# Minibinder replacements against a Clostridium heme-binding protein

Target, a heme-binding protein from Clostridium: MIDLNENKYLNLKIATHVIEAVQQIANNYGTPVVIAIANEWGTPIAIHFMDEALPASFDIALNKAYTSATVRLSTEEIRELSRDGGELFGINNSNNNKIVSFPGGFTLKINEKVVGGVGVSGGTAKYDNELAFLAKEIYGEVIKWMITQN

Starting binder: SLLELLQEAGGTPEEQAAAFRQWQEQLVAEYQAENGPTDEEETQELLDRSMIVGERIIDVVEKIQQ

Here is the predicted structure of the unmutated complex.
């Protein structure tokens, strides 16, 4: 079990590099996005607004990172649980309407423990969700490497 | 883990490429488990993007080391 300073594994340096990696992927596919990473309390660590990304996506990406970090589910999972008649129906009105119940947000984890969240907004729901998923995967790979080096 | 697969693989370019392809398959499977089935076009897009992702993982690791 990791019992070190959690700031070692999710901080500005790591968040910024993960976001930059996602930016390069988005640049290759031509649709600019906003990419945000938040800590386990939902506090933003970093956000990059790619040039020409939709202005509305600033808050949306922040809220996807917040939602994933604090509800501890992807925003796609929350969509599934919040369908009409579902257990979390109406959750999008909680927390001053900061809870996002549509794709594009994922948890960031160390050994199954949620330590933060990432959110992407700017393209279609599918595009945003794929980039957020890849951000999570990049983070997970980096963390696995860091753990094996210590 | 991509880096674990690459480290455990043999040192030839072909062995390294095979480990990378294994990681790509795992990435697609994980995406499908978390986000539902993907059609052929969506799967191919994910595979294409995974090449870039692998390069970005290595780059991020190198930057954090420094």
């Amino acid at each position: 079990m990791i019992d070190l300073n959690e700031n070692k594994y999710l901080n500005l340096k790591i968040a910024t590099h993960v976001i930059e990696a996602v930016q390069q992927i988005a640049n290759n596919y031509g649709t600019p996005v906003v990419i945000a990473i938040a800590n386990e309390w939902g506090t933003p660590i970093a956000i990059h607004f790619m040039d020409e990304a939709l202005p509305a996506s600033f808050d949306i990406a922040l809220n996807k990172a917040y939602t994933s970090a604090t509800v501890r589910l992807s925003t796609e999972e929350i969509r599934e649980l919040s369908r009409d008649g579902g257990e979390l129906f109406g959750i999008n009105n909680s927390n001053n309407n900061k809870i996002v119940s549509f794709p594009g947000g994922f948890t960031l984890k160390i050994n199954e423990k949620v330590v933060g969240g990432v959110g992407v907004s700017g393209g279609t729901a599918k595009y945003d969700n794929e980039l957020a998923f890849l951000a999570k995967e990049i983070y997970g790979e980096v963390i696995k490497w860091m753990i094996t080096q210590n | 883990s991509l880096l674990e697969l690459l480290q455990e693989a043999g040192g030839t370019p072909e062995e390294q490429a095979a480990a990378f392809r294994q990681w790509q398959e795992q990435l697609v499977a994980e995406y499908q488990a978390e986000n539902g089935p993907t059609d052929e076009e969506e799967t191919q897009e994910l595979l294409d993007r995974s090449m870039i992702v692998g390069e970005r993982i290595i780059d991020v690791v190198e930057k954090i080391q420094q």

All structures and binding changes here are computational predictions, not measurements.

## Round 1: Q26E

Q26, in the binder's second helix, makes no lasting target contact. Carrying Q26E, the binder probably binds about as well as the starting design, which is kept. The glutamate also stays clear of the target, which likely explains the tolerance.

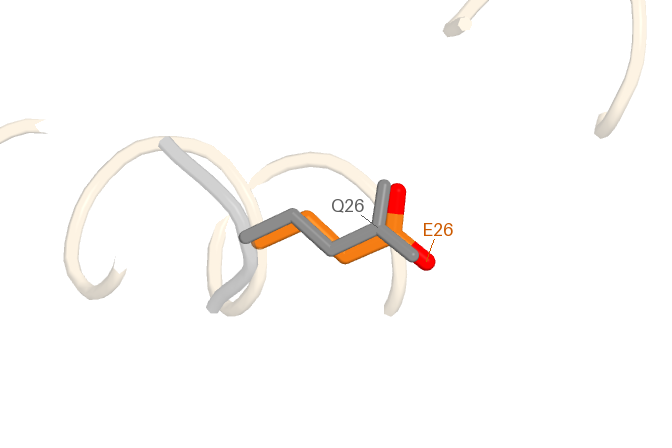
Q26E, with the old side chain gray and the new one orange; target residues, blue in these close-ups, are too distant to appear. In every panel, a dashed line is a polar contact in that particular model; the text goes by what most predictions agree on, which may be fewer bonds.

## Round 2: E34K, N35Y, L46G

In helix 2, E34 forms a salt bridge with target K136 while lying near E137, and N35 hydrogen-bonds to target N129. L46, in helix 3, grazes target L134. With E34K, N35Y and L46G, predicted binding deteriorates sharply relative to the best design so far. No reliable bound arrangement emerges. Charge reversal, added bulk and a helix-weakening glycine are all plausible causes.

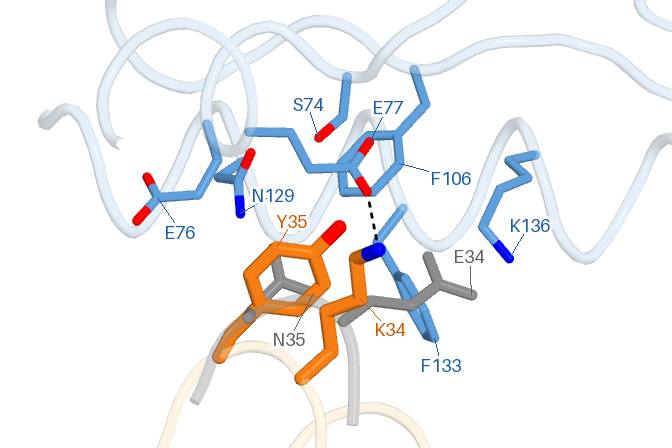
N35Y and E34K, with target residues including N129, F133 and K136.

## Round 3: S1R

S1, at the binder's N-terminus, brushes target E141 and K144. Probably, S1R leaves the binder holding the target less tightly. R1 makes a backbone hydrogen bond to E141, but its positive charge may sit poorly near K144.

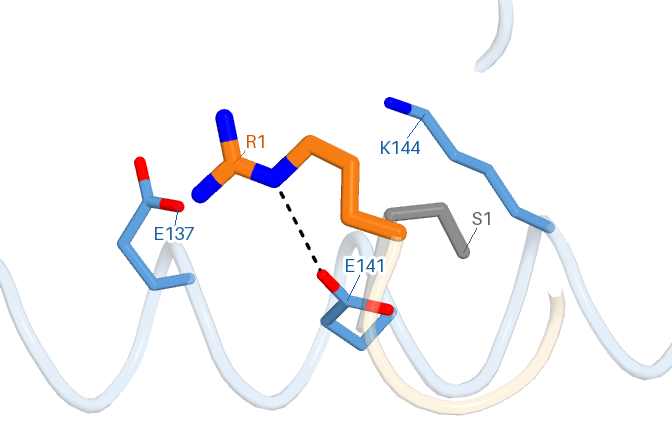
S1R with target E137, E141 and K144.

## Round 4: I57P

I57, in helix 3, rests against target I138 and E141. Carrying I57P, the binder is probably far weaker than the best design so far. The model finds no convincing placement for it. Proline lacks a backbone amide hydrogen and likely disrupts this interface helix.

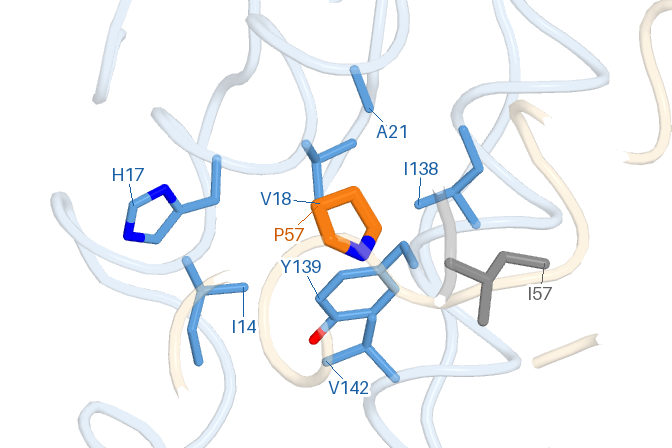
I57P laid onto the earlier design's pose, with target residues including A21, I138 and V142.

## Round 5: E34Q

This replacement removes the charge from E34, the salt-bridge partner of target K136. With E34Q, predicted binding is essentially unchanged, and the starting design stays. Q34 has no persistent target contact. Losing the attraction to K136 may be offset by losing the repulsion from target E137.

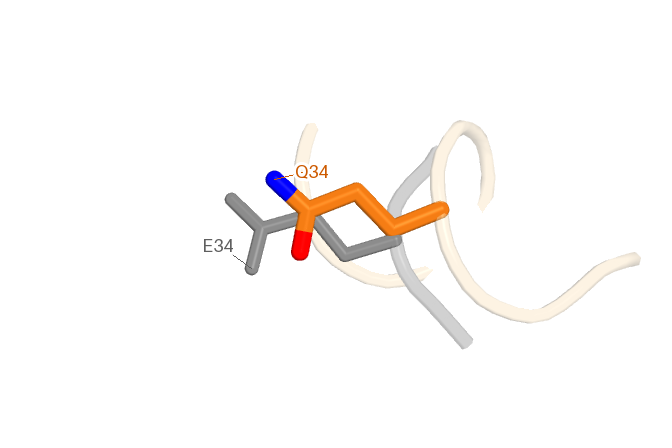
E34Q, with the old binder laid onto the new pose and no target residue near enough to draw.

## Round 6: E42W, I52L, R56W

In helix 3, E42 touches target K126, and I52 lies against target I25, N28 and Y29. R56 contacts target A21 and Q24, hydrogen-bonding to the latter. Probably, E42W, I52L and R56W together loosen binding. Both tryptophans keep the packing partners, but W56 lacks the Q24 bond and L52 loses Y29. Either loss could contribute.

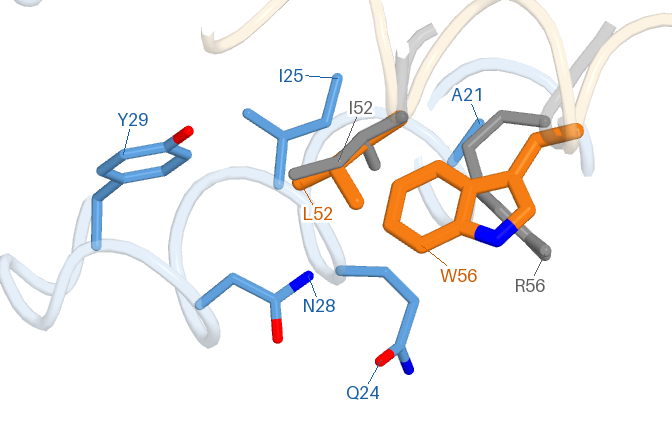
R56W and I52L with target A21, Q24, I25, N28 and Y29.

## Round 7: S1K

S1, lightly touching target E141 and K144, now becomes lysine. Carrying S1K, the binder is probably weaker than the best design so far. K1 gains a salt bridge with target E137 and leans on E141, so the contacts do not explain the decline. Like arginine, it may be poorly suited to K144's neighborhood.

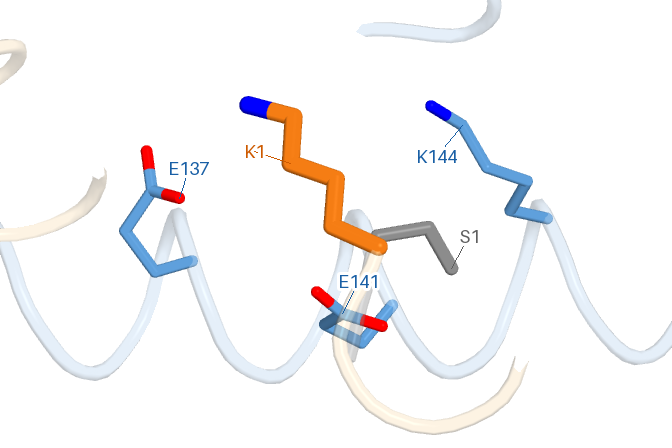
S1K with target E137, E141 and K144.

## Round 8: Q66E

The binder's last residue, Q66, only skims target K13. With Q66E, modelled binding holds about level, and the replacement is not kept. E66 makes a backbone hydrogen bond to K13, apparently worth little at this loose end.

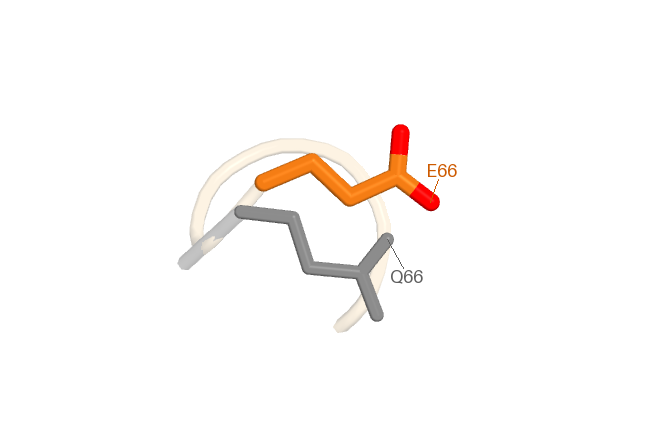
Q66E, with no target residue close enough to show.

## Round 9: L2E

L2, in helix 1, makes a backbone hydrogen bond to target E141. Probably, L2E leaves the binder less tightly bound. E2 has no stable target contact, and binder W23 also loses its hydrogen bond to E141. Repulsion between the glutamates may unsettle this region.

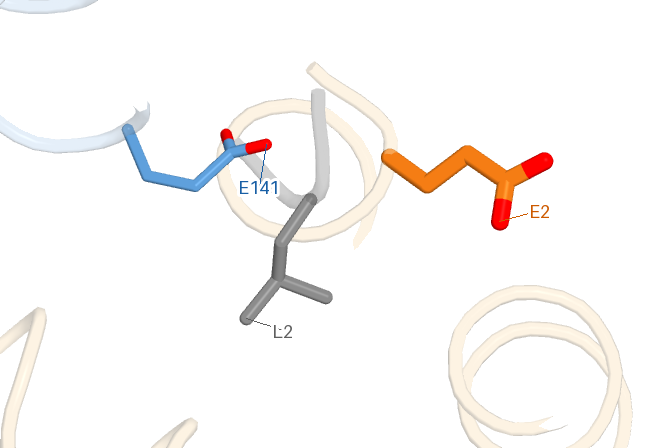
L2E with target E141.

## Round 10: I57V

I57, against target I138 and E141, is shortened by one carbon. Carrying I57V, the binder is probably much stronger, and it becomes the best design so far. V57 keeps both partners and adds target V142. The binder shifts: its L2 and W23 settle against E141 and its E4 reaches target T148, while its L27 leaves target F133 and E137. The smaller side chain likely lets helix 3 seat better.

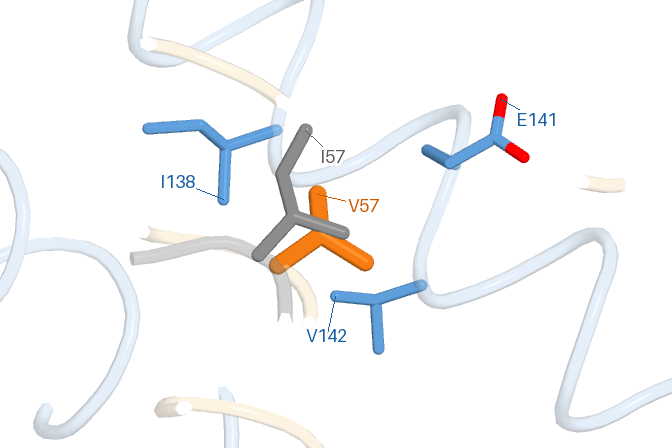
I57V with target I138, E141 and V142.

## Round 11: V57L, K63E, Q65M

In helix 3, V57 contacts target I138, E141 and V142, K63 touches target H17, and Q65 touches target W145. With V57L, K63E and Q65M, predicted binding falls far below that of the I57V design. L57 retains only E141. E63 hydrogen-bonds to target K13 and H17, and M65 moves to target M146 and Q149. The binder shifts and loses the packing just gained by L2, E4 and W23. Leucine may be too bulky, though its effect is not isolated.

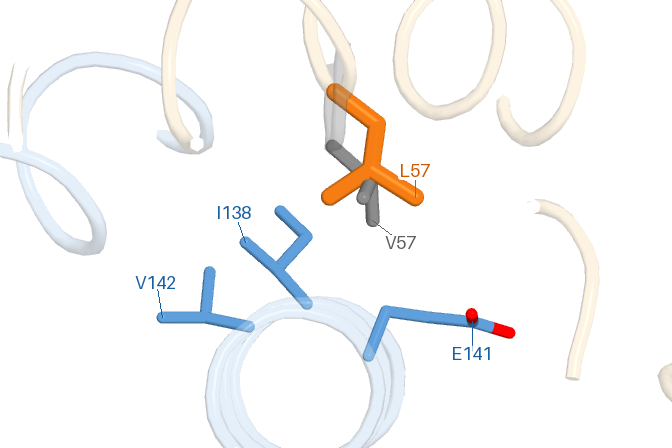
V57L with target I138, E141 and V142.

## Round 12: G54M

G54, in helix 3, has no regular target contact. Probably, G54M leaves the binder gripping far less tightly. M54 finds no target partner either, yet binder L2 and E4 lose their packing with target E141 and T148. The added bulk may disturb how the binder's own helices fit together.

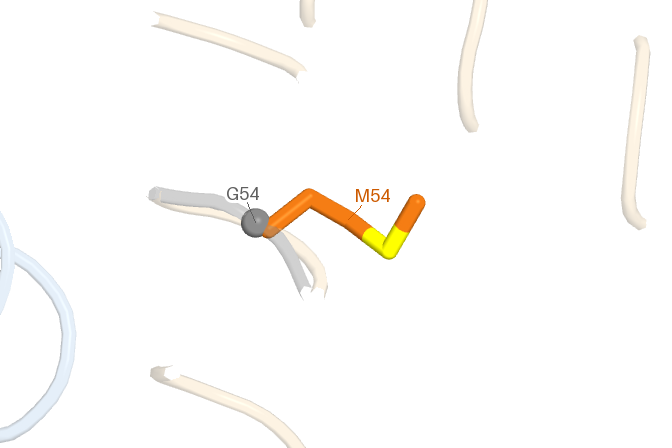
G54M, with no target residue within drawing range.

## Round 13: R56K

Binder R56 now lies along target A21, I25 and I138 and hydrogen-bonds to Q24. Carrying R56K, the binder is probably no different in strength from the best design so far, which is retained. K56 preserves all these contacts, likely because it too has a long nonpolar stem and a hydrogen-donating tip.

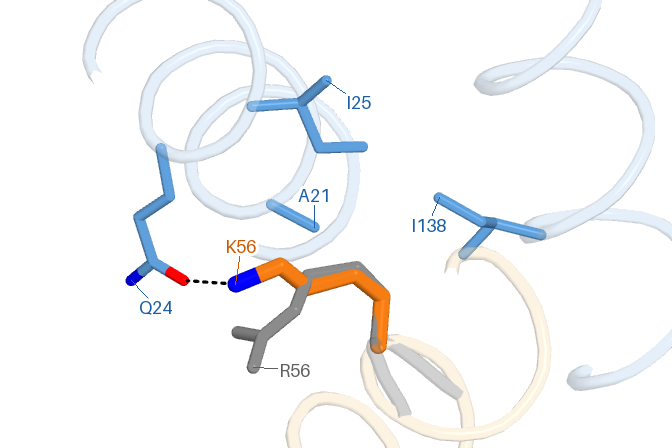
R56K with target A21, Q24, I25 and I138.

## Round 14: S1K, E4L, R49N

Binder S1 touches target K144, and E4 touches target T148. R49, in helix 3, forms a salt bridge with target E130 and rests on F133 and L134. With S1K, E4L and R49N, predicted binding drops steeply. K1 makes a backbone hydrogen bond to target E141 but sits near K144's like charge, L4 loses contact, and N49 keeps only L134. S1K was unfavorable alone, and the lost salt bridge may add to the cost.

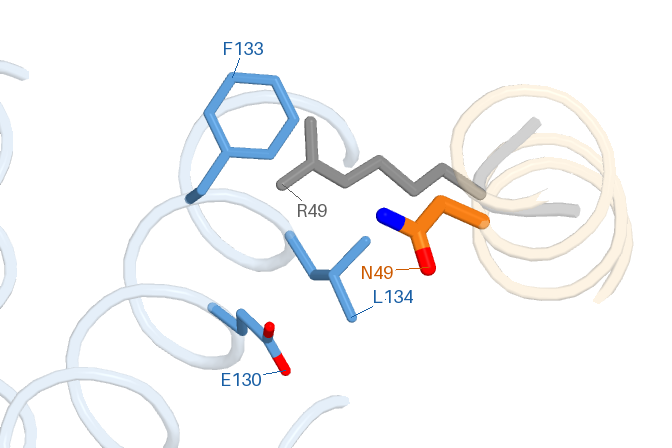
R49N with target E130, F133 and L134.

## Round 15: L27E, R56K, I64L

L27, in helix 2, no longer holds the target, while R56 contacts target A21, Q24, I25 and I138. I64, late in helix 3, touches target I14 and makes a backbone hydrogen bond to K13. Probably, L27E, R56K and I64L together tighten binding, and all three join I57V in the best design so far. L64 nestles among target K13, I14, H17 and W145, K56 keeps arginine's contacts, and E27 lies near the like charges of target E137 and E141. Since R56K alone was neutral, leucine's broader packing is a plausible but untested explanation.

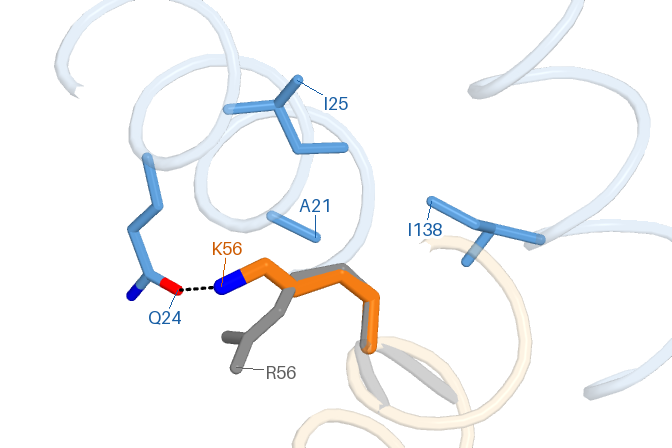
R56K with target A21, Q24, I25 and I138.

## Round 16: D59E

D59, in helix 3, just reaches target Q24. Carrying D59E, the binder is probably about as strong as the best design so far, which stands. E59 has the same charge and the same glancing contact, so the extra length seems to add little.

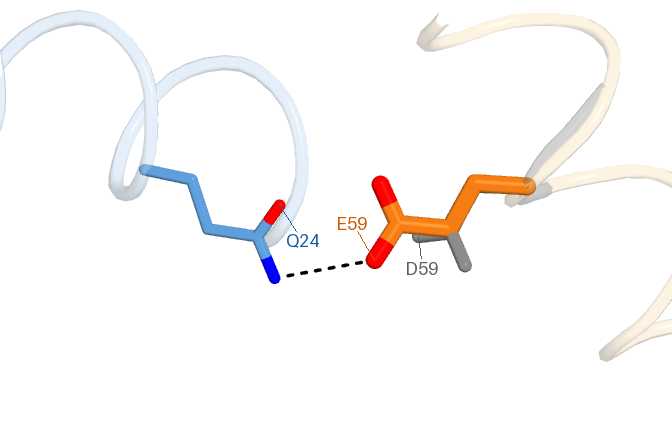
D59E with target Q24.

## Round 17: W23K, R49F, L64T

W23, in helix 2, lies against and hydrogen-bonds to target E141. Binder R49 engages target E130, F133 and L134, and L64 sits among target K13, I14, H17 and W145. With W23K, R49F and L64T, computed binding worsens greatly. K23 loses contact, F49 keeps the packing without the salt bridge, and T64 has only a backbone hydrogen bond to K13. Any of these losses could be responsible.

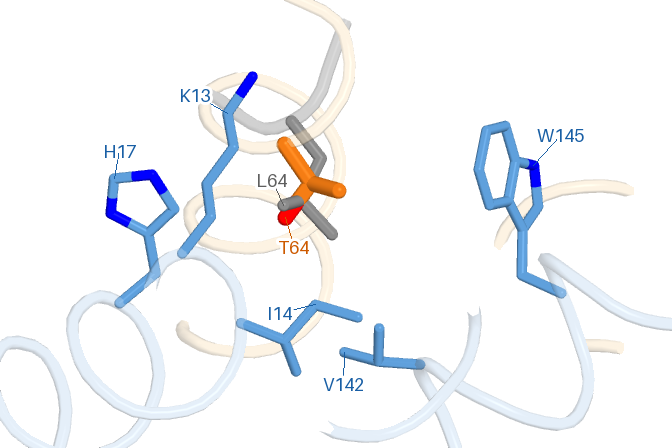
L64T with target K13, I14, H17, V142 and W145.

## Round 18: Q7I, W23M, R49G

Q7, in helix 1, grazes target W145, while W23 holds target E141 and R49 pairs with target E130. Probably, Q7I, W23M and R49G leave the binder far less tightly bound. I7 gains packing against W145, but M23 loses contact, G49 merely brushes target L134, and binder L2 releases E141. The losses likely outweigh the new contact.

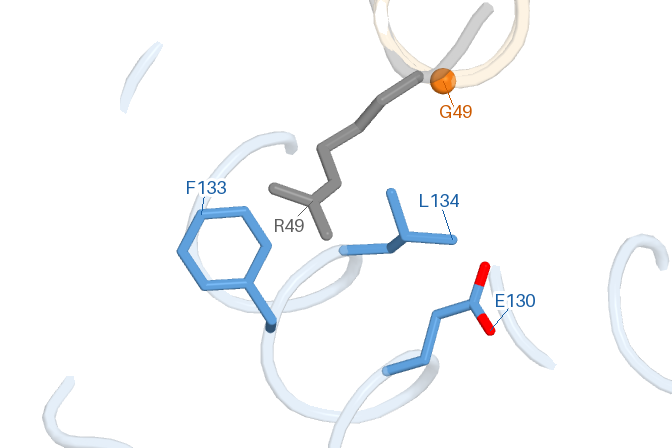
R49G with target E130, F133 and L134.

## What the target wants from a binder

The best design overall comes from round 15 and carries L27E, R56K, I57V and I64L. Its interface is modelled with confidence, and its predicted binding is far better than the starting design's.

Final binder: SLLELLQEAGGTPEEQAAAFRQWQEQEVAEYQAENGPTDEEETQELLDRSMIVGEKVIDVVEKLQQ

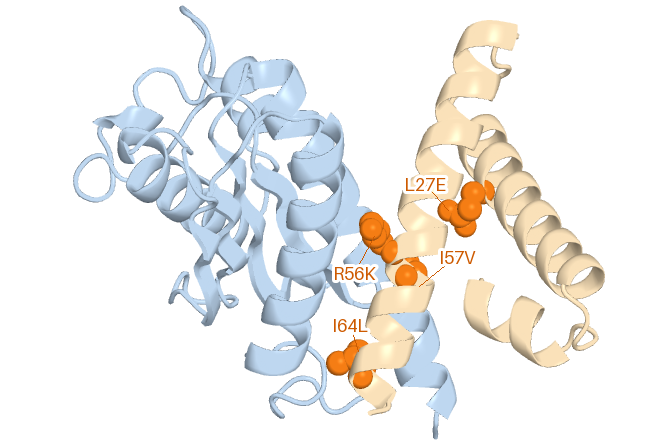
The final complex, with the target pale blue, the binder pale orange and side chains that differ from the start as orange spheres.

The predictions favor a nonpolar stripe on binder helix 3, formed by I52, V53, V57, V60, V61 and L64, against target I14, H17, I25, I138, V142 and W145. The clearest preference is valine at 57. Leucine at 64 looks suitable, though it was only introduced alongside other replacements.

Around this stripe, the models favor arginine or lysine at binder position 56 to reach target Q24. They also support keeping R49 for target E130 and W23 for target E141, although both were only replaced in combinations. At the binder's N-terminus, serine at 1 and leucine at 2 are preferred, with L3 against target W145.

The predictions argue against proline at binder position 57, bulk at 54, a positive side chain at 1 and glutamate at 2. Mild polar replacements at 26, 34, 59 and 66 make little predicted difference.